The binder covers a patch of phosphohistidine phosphatase from Sphingobacterium where helices lie beside a loop near the end of the chain. The binder is a nanobody (VHH) of 124 residues, and both chains are numbered sequentially, without an antibody numbering scheme. Every structure and every effect on binding described here is computed, not measured.

Target: MDNSKKLYIIRHAKAETIPGINDFDRALTSDGIQQAKQVAAKLSAKLTLDENSMVISSPANRALQTTRIFLDVMGSSSFDIQIEETIYECTYKHMLSIINAIPDHVNHVLLFGHNPTLTDLVEYLTRKAAYLRTSSCAEIRLDGGFTFHMLSGNCADLVQIID

Starting design: EVQLVESGGGLVQPGGSLRLSCAASGRTDNTNVMGWYRQAPGKGRELVAGISVAVGTTGYADSVKGRFTISRDNAKNTLYLQMNSLRPEDTAVYYCAFRVQLPGVPIPDFEEYWGQGTLVTVSS

Predicted starting complex, target first:
Amino acid sequence: MDNSKKLYIIRHAKAETIPGINDFDRALTSDGIQQAKQVAAKLSAKLTLDENSMVISSPANRALQTTRIFLDVMGSSSFDIQIEETIYECTYKHMLSIINAIPDHVNHVLLFGHNPTLTDLVEYLTRKAAYLRTSSCAEIRLDGGFTFHMLSGNCADLVQIID
Amino acid sequence: EVQLVESGGGLVQPGGSLRLSCAASGRTDNTNVMGWYRQAPGKGRELVAGISVAVGTTGYADSVKGRFTISRDNAKNTLYLQMNSLRPEDTAVYYCAFRVQLPGVPIPDFEEYWGQGTLVTVSS
Repeated sequence: MDNSKKLYIIRHAKAETIPGINDFDRALTSDGIQQAKQVAAKLSAKLTLDENSMVISSPANRALQTTRIFLDVMGSSSFDIQIEETIYECTYKHMLSIINAIPDHVNHVLLFGHNPTLTDLVEYLTRKAAYLRTSSCAEIRLDGGFTFHMLSGNCADLVQIID
Repeated sequence: EVQLVESGGGLVQPGGSLRLSCAASGRTDNTNVMGWYRQAPGKGRELVAGISVAVGTTGYADSVKGRFTISRDNAKNTLYLQMNSLRPEDTAVYYCAFRVQLPGVPIPDFEEYWGQGTLVTVSS
């Protein structure tokens, strides 16, 4: 049995670019909504959220919309979303600090955010250059002996990109 | 600002033991993660054992669990790796690494410091 902890790093789905709209407030396109549903369905086939799961999201509208679509498709519409204000404009080092604060009982984490930061984080953790398209989900597995508290460079495996 | 010096590597027969030491100097008071990594020829660097200082927990790669023990001596500012039941596949250059939080920064950041490495060869 694989008791390894897993981190699912998800880039928000395609968002509108409308002149005059604040970047923070940009909403998903109709294509972006459909994209998020398709990826979320694939993730739902292999992951069920429970009390040992966490969902963390950027406060940006497009990220929260993506997060809510994933949770709805996964049958978890009421699951608590931990909104981290600083993810909107952060480095991968800051995202790592957020991950390092995740309690030991948590086994599965969904983390929604933005490029290039998410792509940089995947490369730092796994040493695999993996560009994340909108709505893509990088499935990352920690070696069974390690926790989120000690997650650092070169200590996790990139299992796949779900897109 | 932080310097790490590994020692204790060498040639050992399969089934033998070695103890690696990592002497740290400089500004180490905000270290939140310490670890031993190894890099075998032709392979990437991998984490072997780690300590989360804030939580006080240790972790080990599956390949070394039960054989290796990470420990620290705060008074000497030294990190250790006790390696028992050594196997030929444990042959590698071993590096210690400290991750040090930057104090006073509104957005969390860190610096990573590495030693120069110490060679462990497990061979009959």

At the start, the binder's third hypervariable loop, CDR3, lies across the helices, meeting target Lys93, His94, Leu96, Ser97, Asn100 and Tyr124. CDR2 and the framework cover much of the target loop, including Phe146, His149 and Met150. Each trial makes one or more swaps in the running best, which is initially the starting design.

## Trial 1: F110N

Binder Phe110, in CDR3, rests against target Lys93 and Leu96, and its backbone hydrogen-bonds to Lys93. Under F110N, interaction with the target is predicted to be disfavored.

The asparagine bonds to target Asn100 and, through its backbone, to Ser97, but the old contacts disappear. Polar bonds apparently cannot replace a ring lying on nonpolar surface, and Phe110 stays.

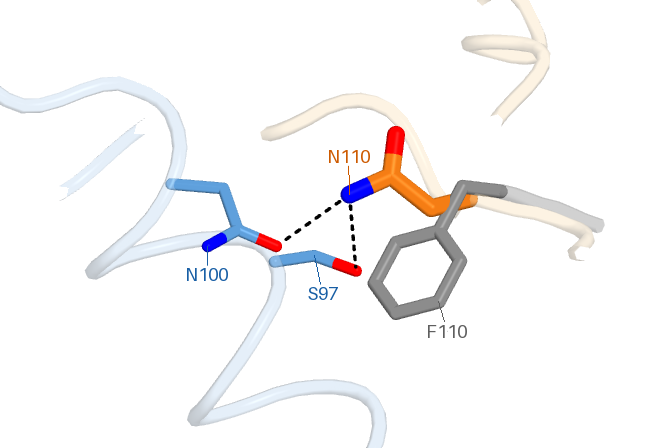
F110N near target Ser97 and Asn100, with the old binder laid onto the new pose, the old side chain gray, the new one orange and target residues blue. Throughout, dashed lines are the polar contacts of just the one model drawn; only those that persist from model to model count as bonds in the text.

## Trial 2: T57N+G59R

In CDR2, Thr57 grazes target Asp104 and Met150, while Gly59 grazes target Gly145, Phe146 and Met150. Against the running best, T57N+G59R is predicted to make a far poorer binder.

No reliable pose emerges, so contacts cannot explain the result. Arginine may be too large for the space beside the glycine, though neither swap is tested alone. Both are dropped.

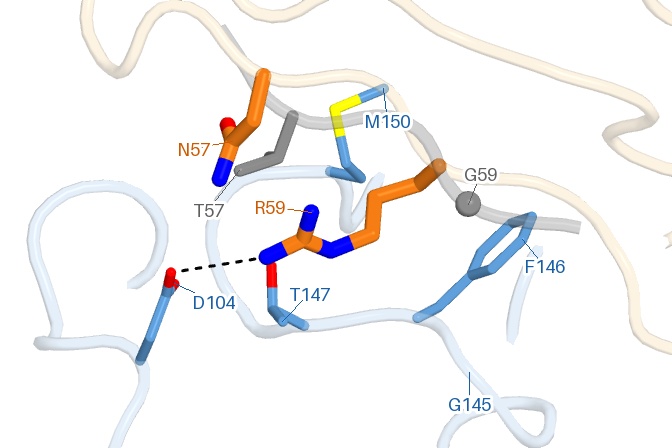
T57N+G59R with target Asp104, Gly145, Phe146, Thr147 and Met150.

## Trial 3: I107H

Binder Ile107, in CDR3, leans on target His94. The predicted effect of I107H on binding is favorable.

Histidine keeps that contact and also reaches target Thr86, while binder Phe110 gains contact with target Tyr124. A polar side chain probably suits these polar surroundings better than a hydrocarbon does. This variant becomes the running best.

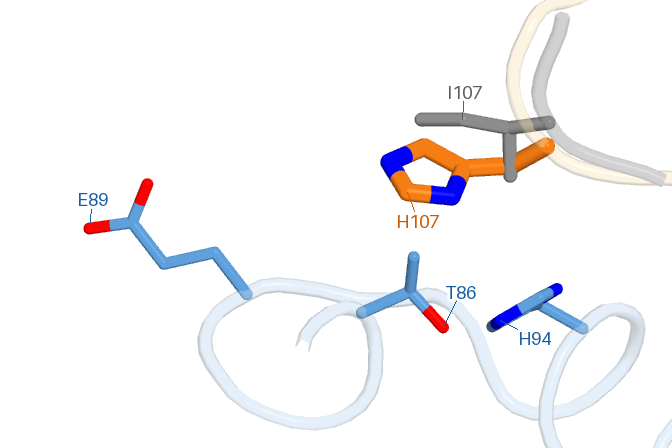
I107H with target Thr86, Glu89 and His94.

## Trial 4: V33H

Val33, in CDR1, lies just within reach of target His149, Met150 and Ser152. With V33H, the binder is expected to hold the target much less firmly.

The variant cannot be placed on the target with confidence. A bulky polar ring may fit badly so close to the target loop, but this is conjecture. Valine is retained.

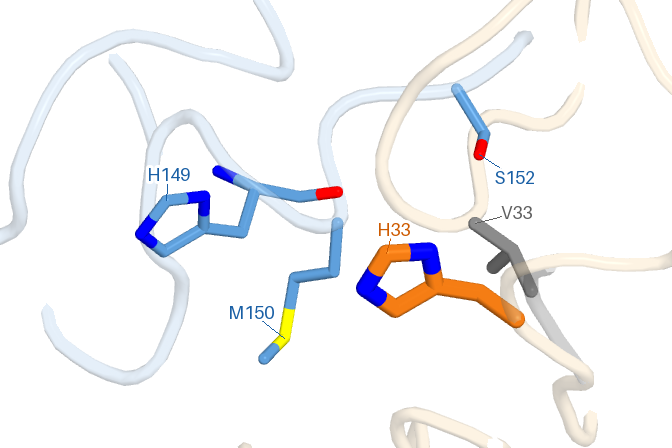
V33H, laid onto the earlier design's pose, with target His149, Met150 and Ser152.

## Trial 5: S52R

Ser52, in CDR2, sits against target His149 and Met150. The S52R variant is predicted to lose a great deal of affinity.

Arginine still touches His149 and bonds to the backbone of target Asn100, but leaves Met150. Although CDR3 gains some contacts, binder Asp109 loses its salt bridge to target Lys93, and binder Arg99 its bond to target Ser152. The long side chain seems to disturb the wider interface, and the swap is discarded.

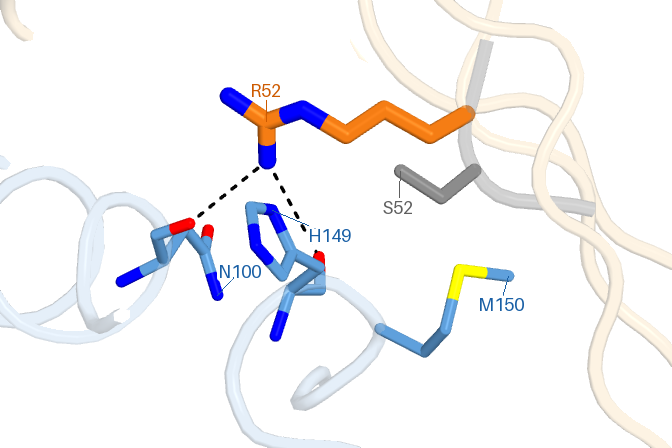
S52R with target Asn100, His149 and Met150.

## Trial 6: L102I+H107Q

In CDR3, Leu102 has no lasting contact with the target, whereas His107 touches target Thr86 and His94. In silico, L102I+H107Q should raise affinity.

Binder Gln107 stays against His94 and now hydrogen-bonds both to it and to the backbone of target Glu89. Binder Ile102 makes no steady contact either. Glutamine's flexible amide, able to donate and accept hydrogen bonds, offers a plausible explanation, but the two swaps are not separated. Both enter the running best.

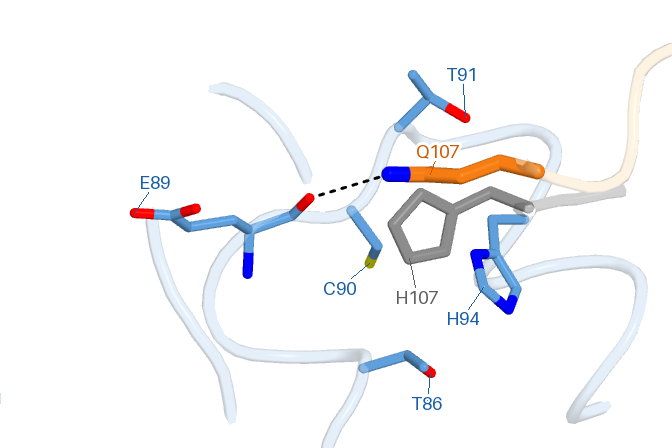
H107Q with target Thr86, Glu89, Cys90, Thr91 and His94.

## Trial 7: V33I

This swap adds one carbon to binder Val33, which only brushes target His149, Met150 and Ser152. Under V33I, the modelled interaction is about the same.

Isoleucine settles against Met150, while binder Ser52 loses contact with His149, and the two changes may cancel. The position seems to tolerate a slightly larger aliphatic group better than histidine. The running best keeps valine.

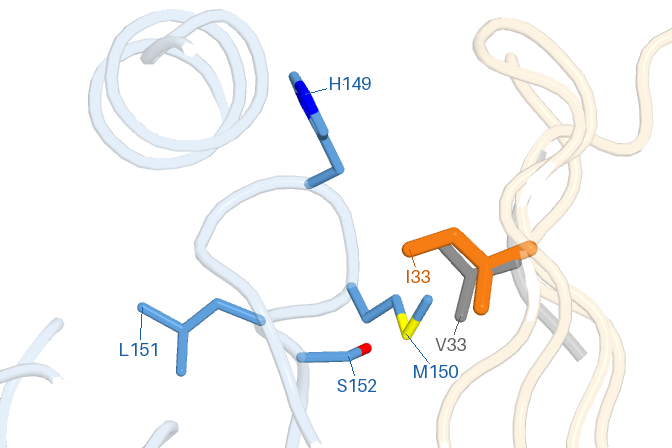
V33I with target His149, Met150, Leu151 and Ser152.

## Trial 8: S52R+V55T

Ser52 and Val55 of CDR2 both touch target His149. Against the running best, S52R+V55T is predicted to leave a much poorer binder.

Arginine lies against His149 and bonds to its backbone, but threonine has no stable contact. Binder Arg99 again loses its bond to target Ser152. Since S52R fares badly alone, it probably contributes here, while the share of V55T is unknown. Neither is kept.

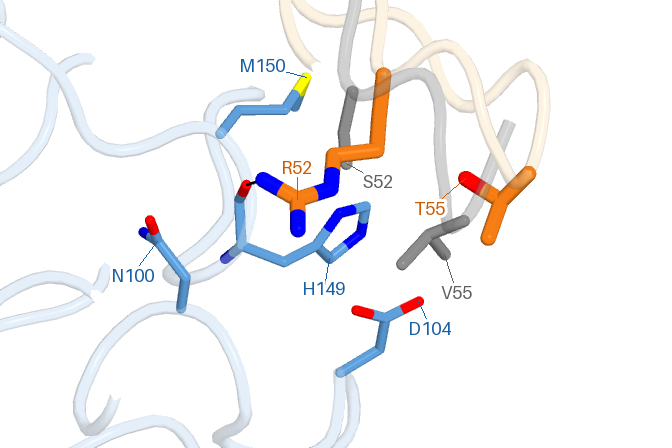
S52R+V55T with target Asn100, Asp104, His149 and Met150.

## Trial 9: V55P+E112D

Binder Val55 rests on target His149, and Glu112 of CDR3 both touches and hydrogen-bonds to target Tyr124. The computed effect of V55P+E112D on binding is favorable.

Both new residues preserve these contacts, and binder Val33 closes up against target Met150. So little change does not readily explain the gain. Proline may stiffen CDR2, and the shorter aspartate may give up less freedom on binding, but neither can be credited alone. The pair is carried forward.

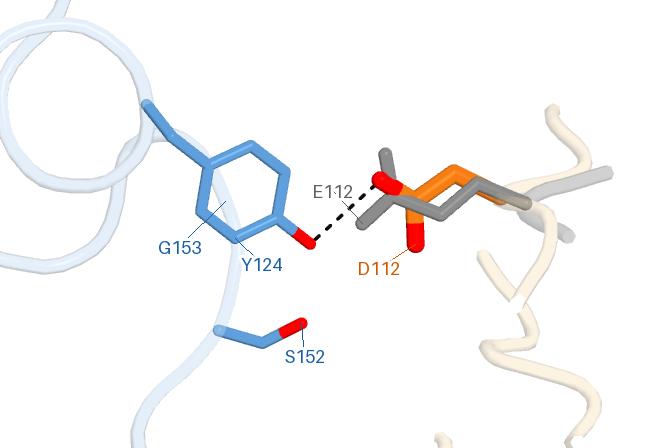
E112D with target Tyr124, Ser152 and Gly153.

## Trial 10: G50S+G59S

Gly50 and Gly59 of CDR2 both skim target Phe146 and Met150, and Gly59 also skims target Gly145. With G50S+G59S, the binder is predicted to hold the target far less firmly.

Binder Ser59 meets Phe146, while Ser50 still makes only glancing contact. The pose shifts, separating binder Val33 from Met150, and binder Ser52 and Pro55 from target His149. Even small side chains here may wedge the surfaces apart, and both glycines stay.

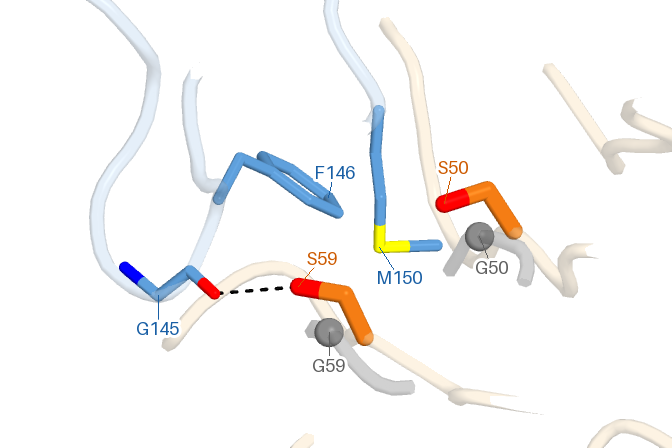
G50S+G59S with target Gly145, Phe146 and Met150.

## Trial 11: D109Y

Asp109 of CDR3 forms a salt bridge with target Lys93. The D109Y variant is expected to lose substantial affinity.

Tyrosine scarcely reaches the lysine, and contacts rearrange as far away as framework Tyr37, which trades its bond to target Gly153 for one to Ser152. The likeliest cause is the loss of a charge pair with no close packing in return. Aspartate is retained.

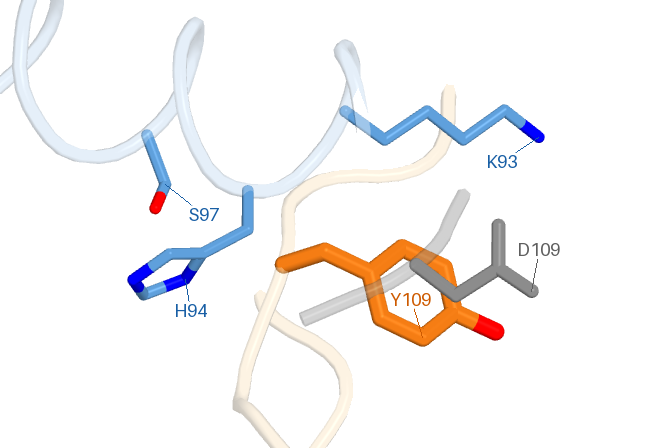
D109Y with target Lys93, His94 and Ser97.

## Trial 12: T58K+G59M

In CDR2, Thr58 lightly touches target Met150, and Gly59 lies close to target Gly145, Phe146 and Met150. In silico, T58K+G59M should lower affinity sharply.

The new methionine presses on Phe146 and Met150, while the lysine finds no steady partner. Binder Val33, Ser52 and Pro55 lose the same contacts as in trial 10. This again suggests crowding at position 59, although the lysine may contribute. The running best is unchanged.

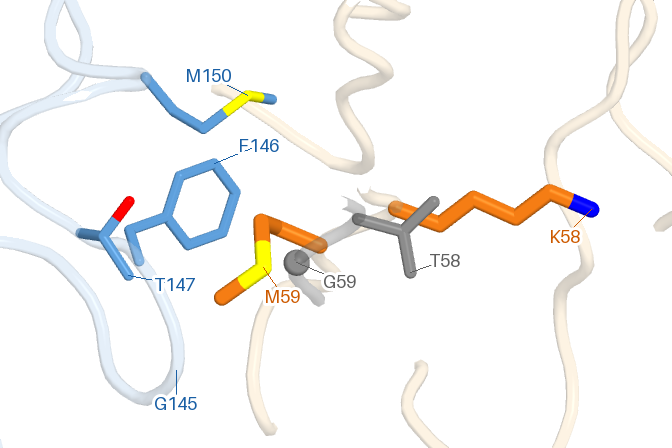
T58K+G59M with target Gly145, Phe146, Thr147 and Met150.

## Trial 13: G50N+D109G

Binder Gly50 grazes target Phe146 and Met150, and binder Asp109 pairs with target Lys93. Under G50N+D109G, interaction is predicted to be disfavored.

Asparagine lies against Phe146 and Met150, but binder Ser52 and Arg99 lose contacts. Glycine cannot form the salt bridge, and binder Glu111 takes over the pairing with Lys93. That substitute may explain why the decline is smaller than with D109Y. Neither swap is adopted.

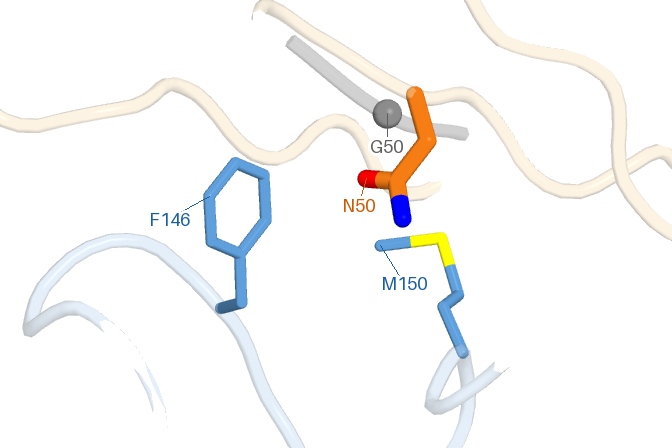
G50N with target Phe146 and Met150.

## Trial 14: G50L

Here binder Gly50, with its faint contacts to target Phe146 and Met150, changes alone. Against the running best, G50L is predicted to give a poorer binder.

Leucine nestles against target Phe146, Met150 and Cys155, a reasonable chemical match. However, binder Val33 loses Met150, and binder Ser52 loses both Met150 and His149. Added bulk seems to cost neighboring residues more than it contributes, and glycine stays.

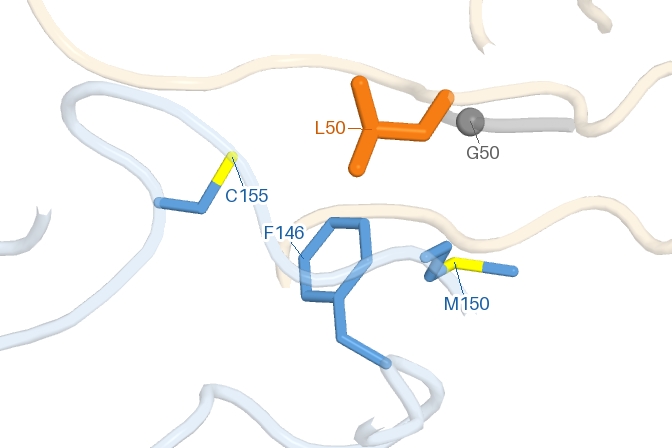
G50L with target Phe146, Met150 and Cys155.

## Trial 15: N32Y

Asn32, in CDR1, makes marginal contact with target Asn100. The predicted effect of N32Y on binding is strongly unfavorable.

Tyrosine lies against Asn100 and hydrogen-bonds to it, and other bonds appear elsewhere. Yet binder Tyr37 lets go of target Gly153 and Asn154, and binder Ser52 of target Met150. The ring may unsettle the fit along the target loop, though these mixed changes do not clearly explain so large a decline. The swap is dropped.

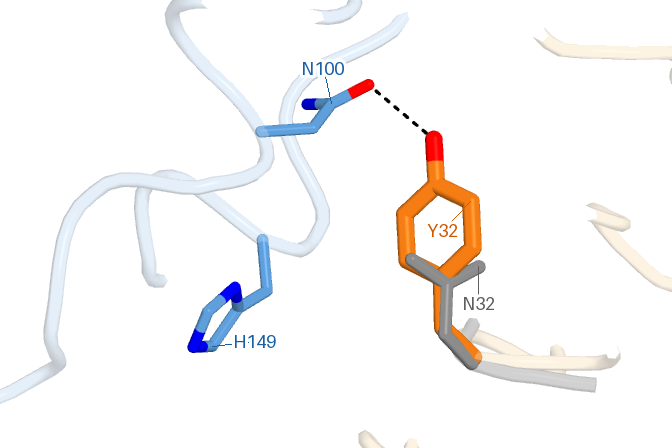
N32Y with target Asn100 and His149, the old binder laid onto the new pose.

## The resulting design

The best design overall comes from trial 9 and differs from the start by V55P+L102I+I107Q+E112D. It is predicted to bind far better than the starting design, and its interface is modelled with confidence.

Final design: EVQLVESGGGLVQPGGSLRLSCAASGRTDNTNVMGWYRQAPGKGRELVAGISVAPGTTGYADSVKGRFTISRDNAKNTLYLQMNSLRPEDTAVYYCAFRVQIPGVPQPDFEDYWGQGTLVTVSS

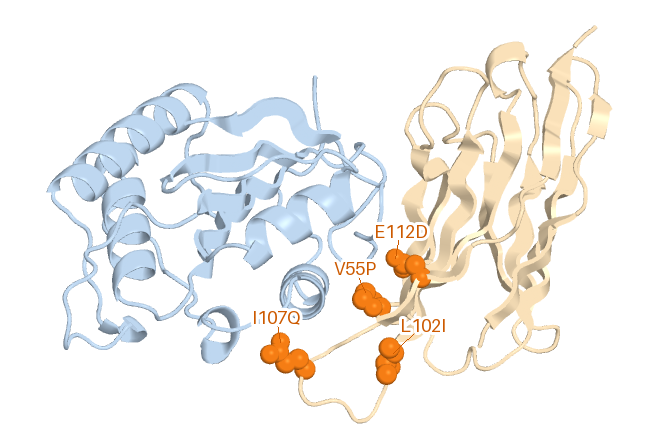
The whole final complex, with the target pale blue, the binder pale orange and the side chains that differ from the start as orange spheres.

On the helical side, the predictions favor a CDR3 that combines packing with well-placed polar groups. Glutamine at binder position 107 bonds to target His94 and the backbone of Glu89 and Thr91. An acidic residue at 109 pairs with target Lys93, an aromatic ring at 110 covers target Lys93, Leu96 and Tyr124, and a carboxylate at 112 bonds to Tyr124. Binder Arg99 links target Leu96 and Asn100 with Leu151 and Ser152, and binder Pro108 rests on target His94 and Ser97, though neither position is varied.

Along the target loop, the predictions favor compact binder residues: valine or isoleucine at 33, serine at 52 and proline at 55 around target His149 and Met150. They also favor glycine at 50 and probably at 59, which changes only in paired swaps. Framework Tyr37 and Leu47, both untested, add further contacts with this loop.

The changes to avoid are added bulk at those glycines, arginine at 52, histidine at 33, tyrosine at 32, and removal of the charge at 109 or the ring at 110. Several of these create new contacts while displacing existing ones, and the predictions favor swaps that leave the surrounding interface intact.